User: What surface does this minibinder cover on its target, a DUF2249 domain-containing protein from Actinomycetes?

Target: MTLYDPHAAADTDEFDVRKIPKSQRHPMIFARFDELAAGESFVLVNSHDPIHLREEFARDRPGTYDWRYLQGSTSDRLWRIRIVRITEP

Starting binder: SRQIRRLRRLIALLIDDTEDVIDEGPDLDPRLVRLVRRFLRFLRRMNRRASESVREEMIRSIVGLANLLQAGRYGAAAAFIRASARRLRRRQ

Computed backbone of the complex, before any changes:
Amino acid sequence: MTLYDPHAAADTDEFDVRKIPKSQRHPMIFARFDELAAGESFVLVNSHDPIHLREEFARDRPGTYDWRYLQGSTSDRLWRIRIVRITEP
Amino acid sequence: SRQIRRLRRLIALLIDDTEDVIDEGPDLDPRLVRLVRRFLRFLRRMNRRASESVREEMIRSIVGLANLLQAGRYGAAAAFIRASARRLRRRQ
Repeated sequence: MTLYDPHAAADTDEFDVRKIPKSQRHPMIFARFDELAAGESFVLVNSHDPIHLREEFARDRPGTYDWRYLQGSTSDRLWRIRIVRITEP
Repeated sequence: SRQIRRLRRLIALLIDDTEDVIDEGPDLDPRLVRLVRRFLRFLRRMNRRASESVREEMIRSIVGLANLLQAGRYGAAAAFIRASARRLRRRQ
């Protein structure tokens, strides 16, 4: 059985915000989400657990998304979350 | 050494991440924010000259603090800072 390495399988649907200025991160993440059709998704990559962003999604886009932690390590500075659009825009 | 330089860089990045956590959080108690920022400044000063083993303890302290803050466990975070600062000062 070959072990799956999610880092080796990361591809073009990643949206890595670690090098984006802080003030631009949340608006750009919401813009990316709002462009998704139902069933589409992207993988958010951040250096820490984006709890406040998760709270904003719950407040501002209720019932429209699914939030799936793929990886999370504070010591590795790597948090990967799949955000899925579940309703039509 | 190469290992010490890597730990120094990692500590600086973890401190920056922790500042992001408190900056992104909801309306936090200003006293807690001040305590966290004072602790992070202390860690930055230690990071200039700390040994490898002290730096490893610093990493455990920063990661522990960040996890408590991310979980919204603010009273526990304050207590954790006080205990961590005591331990680290004994290593100076």

Reply: It covers the target's loop residues S47, H48, D49, T74 and S75, strand residue R77, and helical residues including K22 and H52, using its first and third helices. Every structure and binding verdict here is computed, not measured. Each round makes substitutions in the parent, the best design so far.

User: Binder L13 rests against target R77, while binder Q70 hydrogen-bonds to target T74 and the D49 backbone. Is L13N+Q70D worth making?

Reply: Probably not; binding is predicted to fall sharply. No reliable complex emerges, so neither substitution can be singled out.

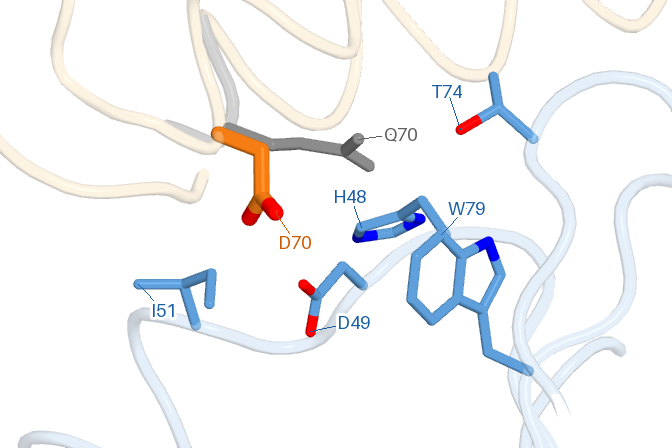
Q70D overlaid on the parent's pose, with the old side chain gray, the new one orange, and target H48, D49, I51, T74 and W79 blue. In every panel, a dashed line is a polar contact in that particular model; only those that persist from model to model count as bonds in the text.

User: Binder L10 also lies against target R77. What do you anticipate from L10R?

Reply: A predicted improvement, so L10R enters the parent. Arginine hydrogen-bonds to the side chain and backbone of target S75, suggesting that a long donor suits this loop.

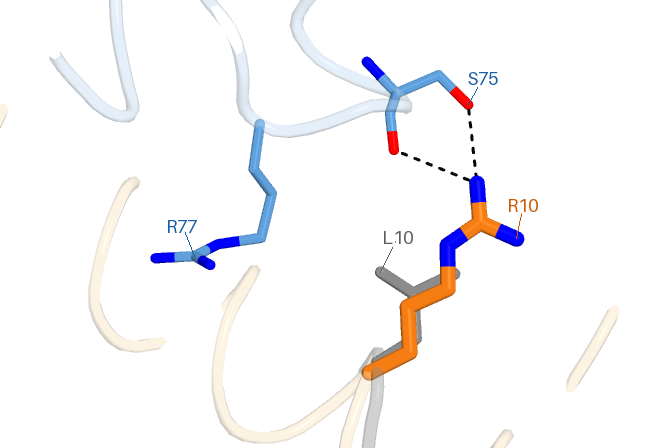
L10R with target S75 and R77.

User: Besides its hydrogen bonds, binder Q70 touches target D49 and I51 in this parent. Would Q70V be expected to hold more firmly?

Reply: No, far less firmly in the prediction. Valine still touches both, but its side chain cannot hydrogen-bond. That loss apparently outweighs a new salt bridge from binder D20 to target R25.

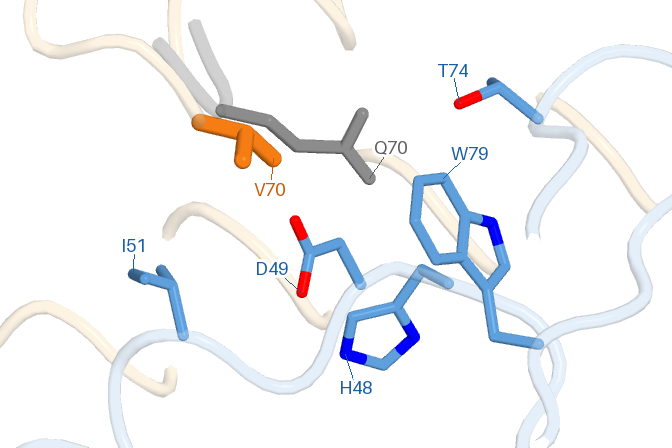
Q70V with target H48, D49, I51, T74 and W79.

User: Binder R10 hydrogen-bonds to target S75. Is R10V predicted to be stronger or weaker than the parent?

Reply: Much weaker, with no dependable placement in the model. Valine lacks a side-chain donor, but so does the original leucine, so its shorter reach or poorer fit to a helix may also matter.

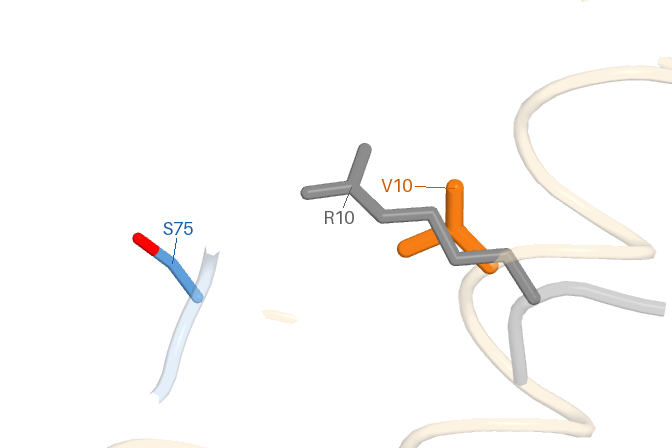
R10V with target S75.

User: Returning to binder Q70 and its hydrogen bonds to target D49 and T74, does Q70L tighten or loosen the modelled complex?

Reply: The modelled complex loosens greatly. Like valine, leucine touches target D49 and I51 without the hydrogen bonds, which points to glutamine's amide as the useful feature.

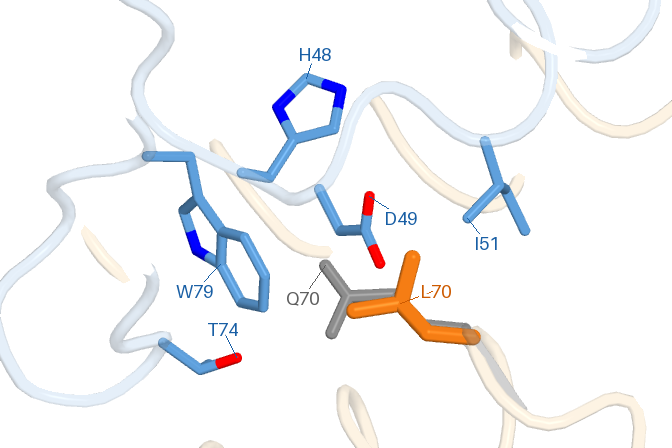
Q70L with target H48, D49, I51, T74 and W79.

User: Binder L14 sits against target R77. Is L14M worthwhile?

Reply: Probably not; predicted binding drops. Methionine still meets R77, but binder D17 stops packing against that arginine. Perhaps the more flexible side chain supports this cluster less well.

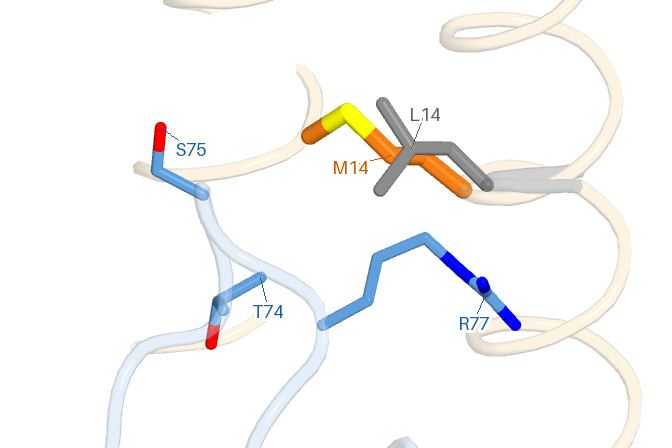
L14M with target T74, S75 and R77.

User: Binder L13 contacts target R77, and binder A66 only grazes target T74. What would you expect from L13I+A66M?

Reply: A steep decline in predicted binding. The binder's placement is too uncertain to show contacts, and this round alone cannot separate the substitutions.

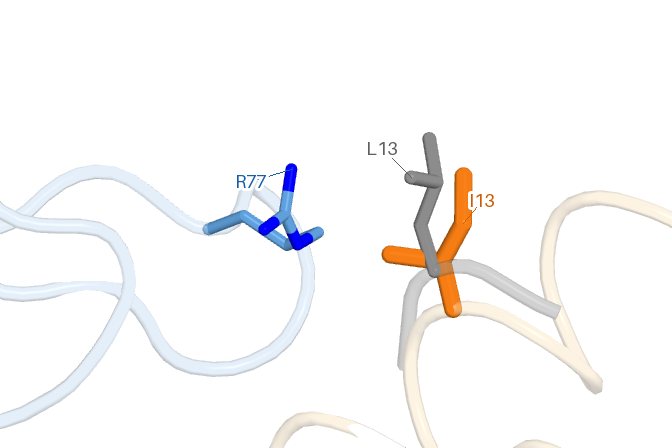
L13I with target R77.

User: Would L13I alone, at that same contact with target R77, give a firmer predicted hold than the parent?

Reply: No, a far weaker one, again without a trustworthy modelled complex. L13I is therefore enough to do the damage. Isoleucine is just as hydrophobic as leucine, but branching next to the backbone may disturb the helix or its packing.

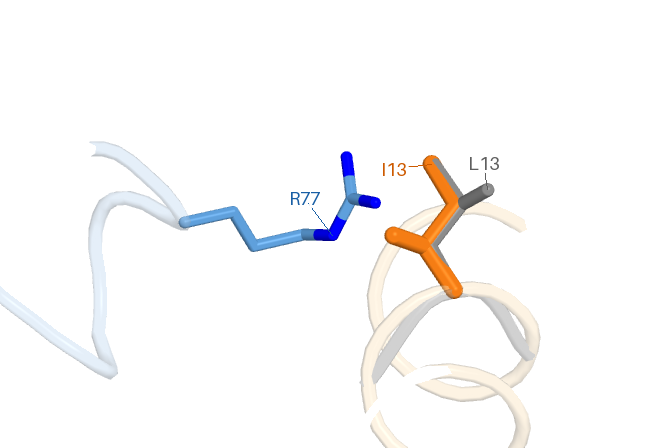
L13I overlaid on the parent's pose, beside target R77.

User: Binder L14 leans on target R77 too. Does L14T come out stronger or weaker in the prediction?

Reply: It is predicted to be weaker. Threonine scarcely reaches R77, and binder R10 loses its hydrogen bond to the target S75 side chain. Together with methionine, this suggests that leucine's shape helps position neighbouring contacts.

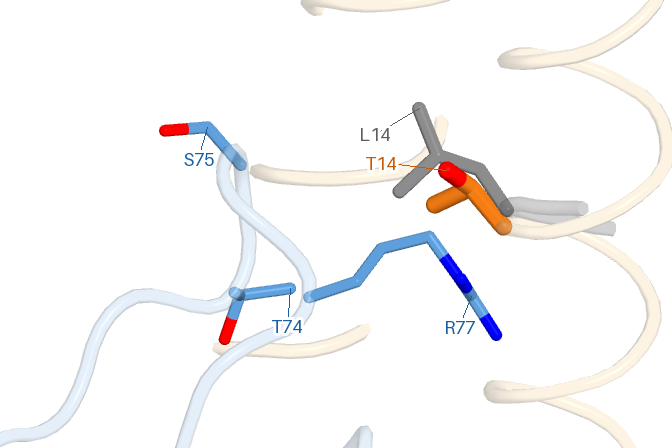
L14T with target T74, S75 and R77.

User: Binder L13 touches target R77, while binder E24 hydrogen-bonds to target H48 and meets H52 through packing and a backbone hydrogen bond. Does L13E+E24N tighten or loosen the computed complex?

Reply: The computed complex becomes much looser. E13 adds a salt bridge to R77 and N24 keeps the H52 contacts, but the H48 bond disappears, as does binder R10's bond to the target S75 side chain. These losses may outweigh the new charge pair, though each substitution's share is unknown.

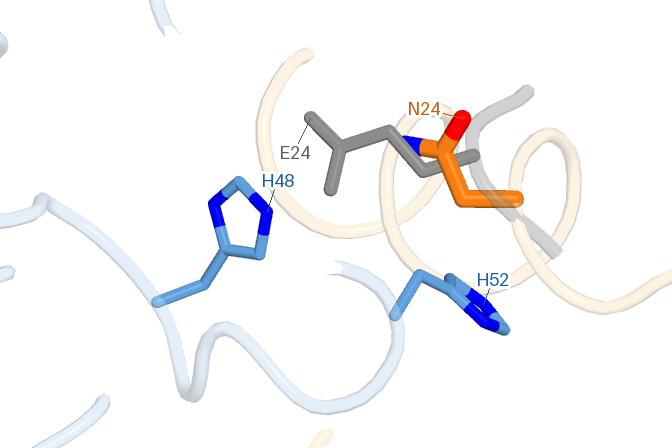
E24N with target H48 and H52.

User: Binder D17 nestles against target S47 and R77, hydrogen-bonding to the serine and forming a salt bridge with the arginine. Is D17E worth trying?

Reply: Probably not; a large loss of binding is predicted, with no convincing bound arrangement. Glutamate keeps the charge, so its extra length likely misplaces the carboxylate.

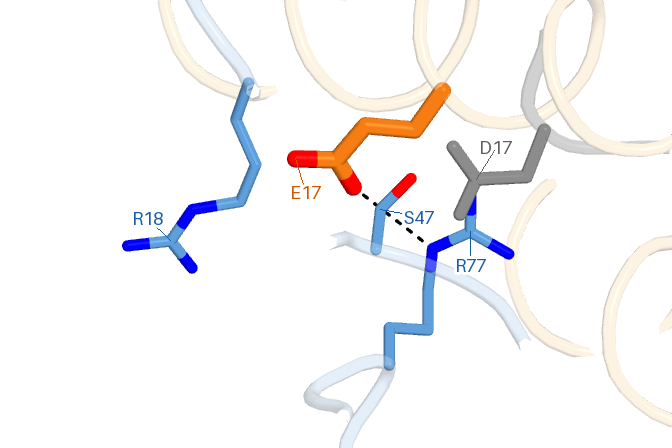
D17E with target R18, S47 and R77.

User: Binder R10 bonds to target S75, and binder V21 rests on target H48. What do you anticipate from R10K+V21F?

Reply: A predicted gain, and both carry forward. K10 keeps the bond to the S75 backbone, while F21 spans target H48 and H52 and makes a backbone hydrogen bond with H52. Binder D20 and D23 gain salt bridges to target R25 and K22 respectively, although D20 leaves H48 and binder E24 loses its backbone bond with H52. An aromatic ring plausibly suits the histidines, but neither substitution is tested alone.

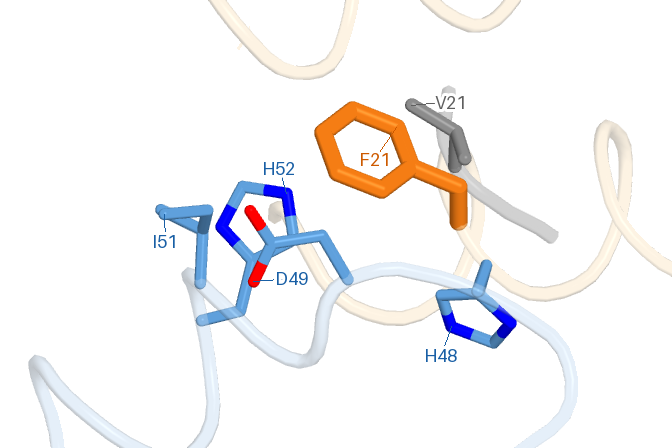
V21F with target H48, D49, I51 and H52.

User: Binder D17 still engages target S47 and R77, and binder V63 lies on target T74 and S75. Would D17S+V63L be expected to grip more firmly?

Reply: No, the predicted grip is far weaker, and the binder cannot be placed reliably. Losing the salt bridge to R77 could explain it, but so could crowding by leucine.

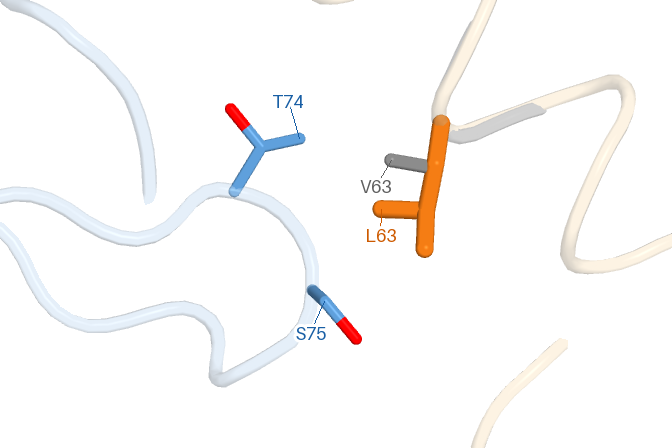
V63L overlaid on the parent's pose, beside target T74 and S75.

User: Binder V63 touches that same target loop, whereas binder A76, in the fourth helix, has no consistent target contact. Is V63I+A76E predicted to be stronger or weaker?

Reply: Neither; predicted binding is about on par, so the parent stays. I63 keeps the contacts with target T74 and S75, E76 finds no lasting partner, and binder D17 gains packing against target S47. The interface seems little altered.

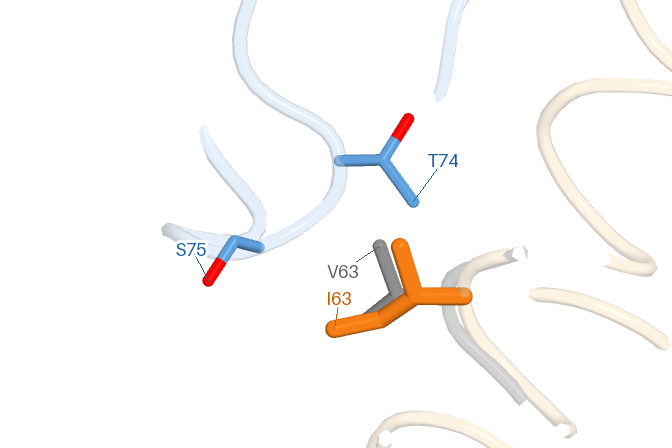
V63I with target T74 and S75.

User: Binder I62 makes no regular target contact, unlike its neighbour V63 on target T74 and S75. Does I62L+V63I tighten or loosen the model's complex?

Reply: It is predicted to loosen it. L62 stays off the target and I63 keeps its partners, while binder D17 shifts its packing from target R77 to S47. Since V63I is tolerated alongside A76E, I62L is the likelier cause, perhaps through packing within the binder.

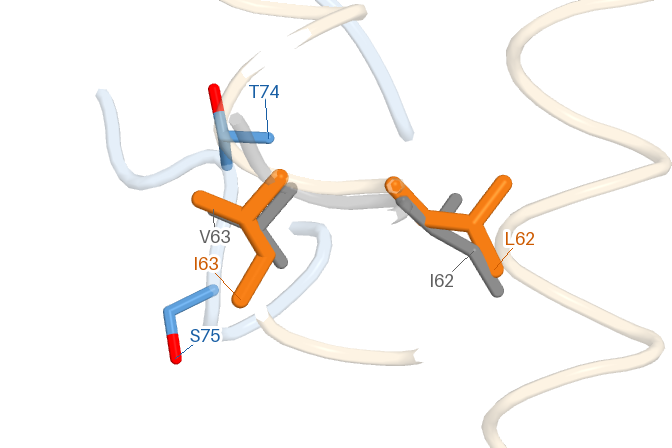
I62L+V63I with target T74 and S75.

User: Binder A66 only brushes target T74. What would you expect from A66M by itself?

Reply: Better predicted binding, making this the new parent. Methionine reaches target H48, probably filling space that alanine leaves empty. Its earlier pairing with L13I may have hidden a benefit, although that parent was different.

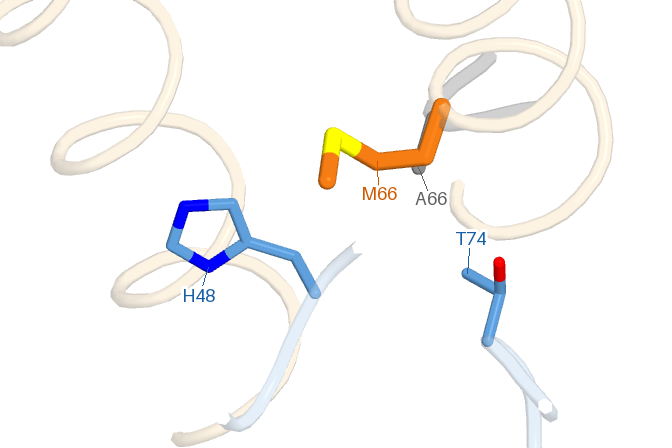
A66M with target H48 and T74.

User: Binder F21 now touches target H48, I51 and H52, with a backbone hydrogen bond to H52. Would F21W hold more firmly in the model?

Reply: No, the modelled hold is much weaker. Tryptophan keeps the histidine contacts and the hydrogen bond but loses I51. Its larger ring may fit poorly, though the contacts hardly explain so large a drop.

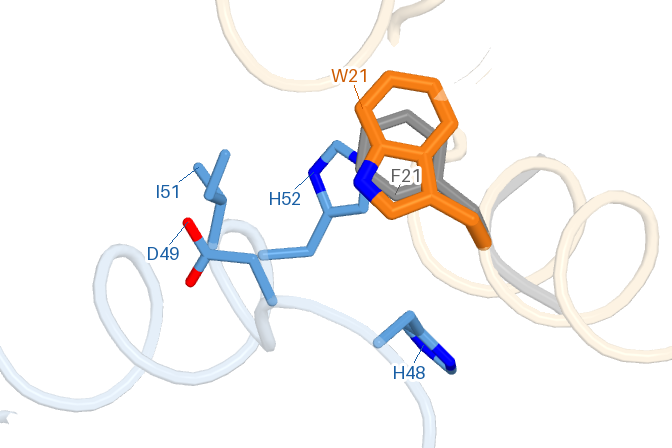
F21W with target H48, D49, I51 and H52.

User: Which design comes out best overall?

Reply: The one carrying L10K+V21F+A66M relative to the start. Its predicted binding is far better than the starting design's, and its interface is modelled with confidence.

Final binder: SRQIRRLRRKIALLIDDTEDFIDEGPDLDPRLVRLVRRFLRFLRRMNRRASESVREEMIRSIVGLMNLLQAGRYGAAAAFIRASARRLRRRQ

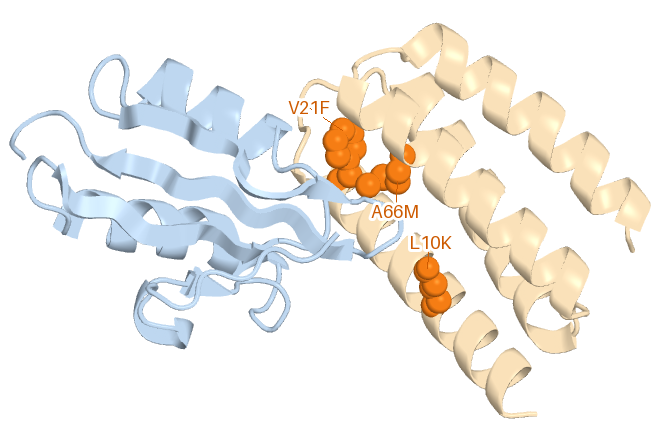
The whole final complex, with the target pale blue, the binder pale orange, and side chains that differ from the start as orange spheres.

User: What does this target want from a binder?

Reply: Along the binder's first helix, the predictions favor a long donor, lysine or arginine, at position 10 for target S75, leucines at 13 and 14 against target R77, and a short aspartate at 17 linking target S47 and R77. Acidic binder D20 and D23 pair with target K22, and D20 also with R25.

Around target H48 and H52, the favored design offers phenylalanine at 21 and glutamate at 24, with binder M66 against H48 and binder L28 against H52. On the third helix, valine or isoleucine at 63 covers target T74 and S75, while the amides of binder N67 and Q70 hydrogen-bond to T74, and Q70 also to the target D49 backbone.

The predictions argue against valine at binder position 10, methionine or threonine at 14, and valine or leucine at 70. They also disfavor the seemingly conservative L13I, D17E and F21W, suggesting that this surface needs a matching length and shape as well as matching chemistry.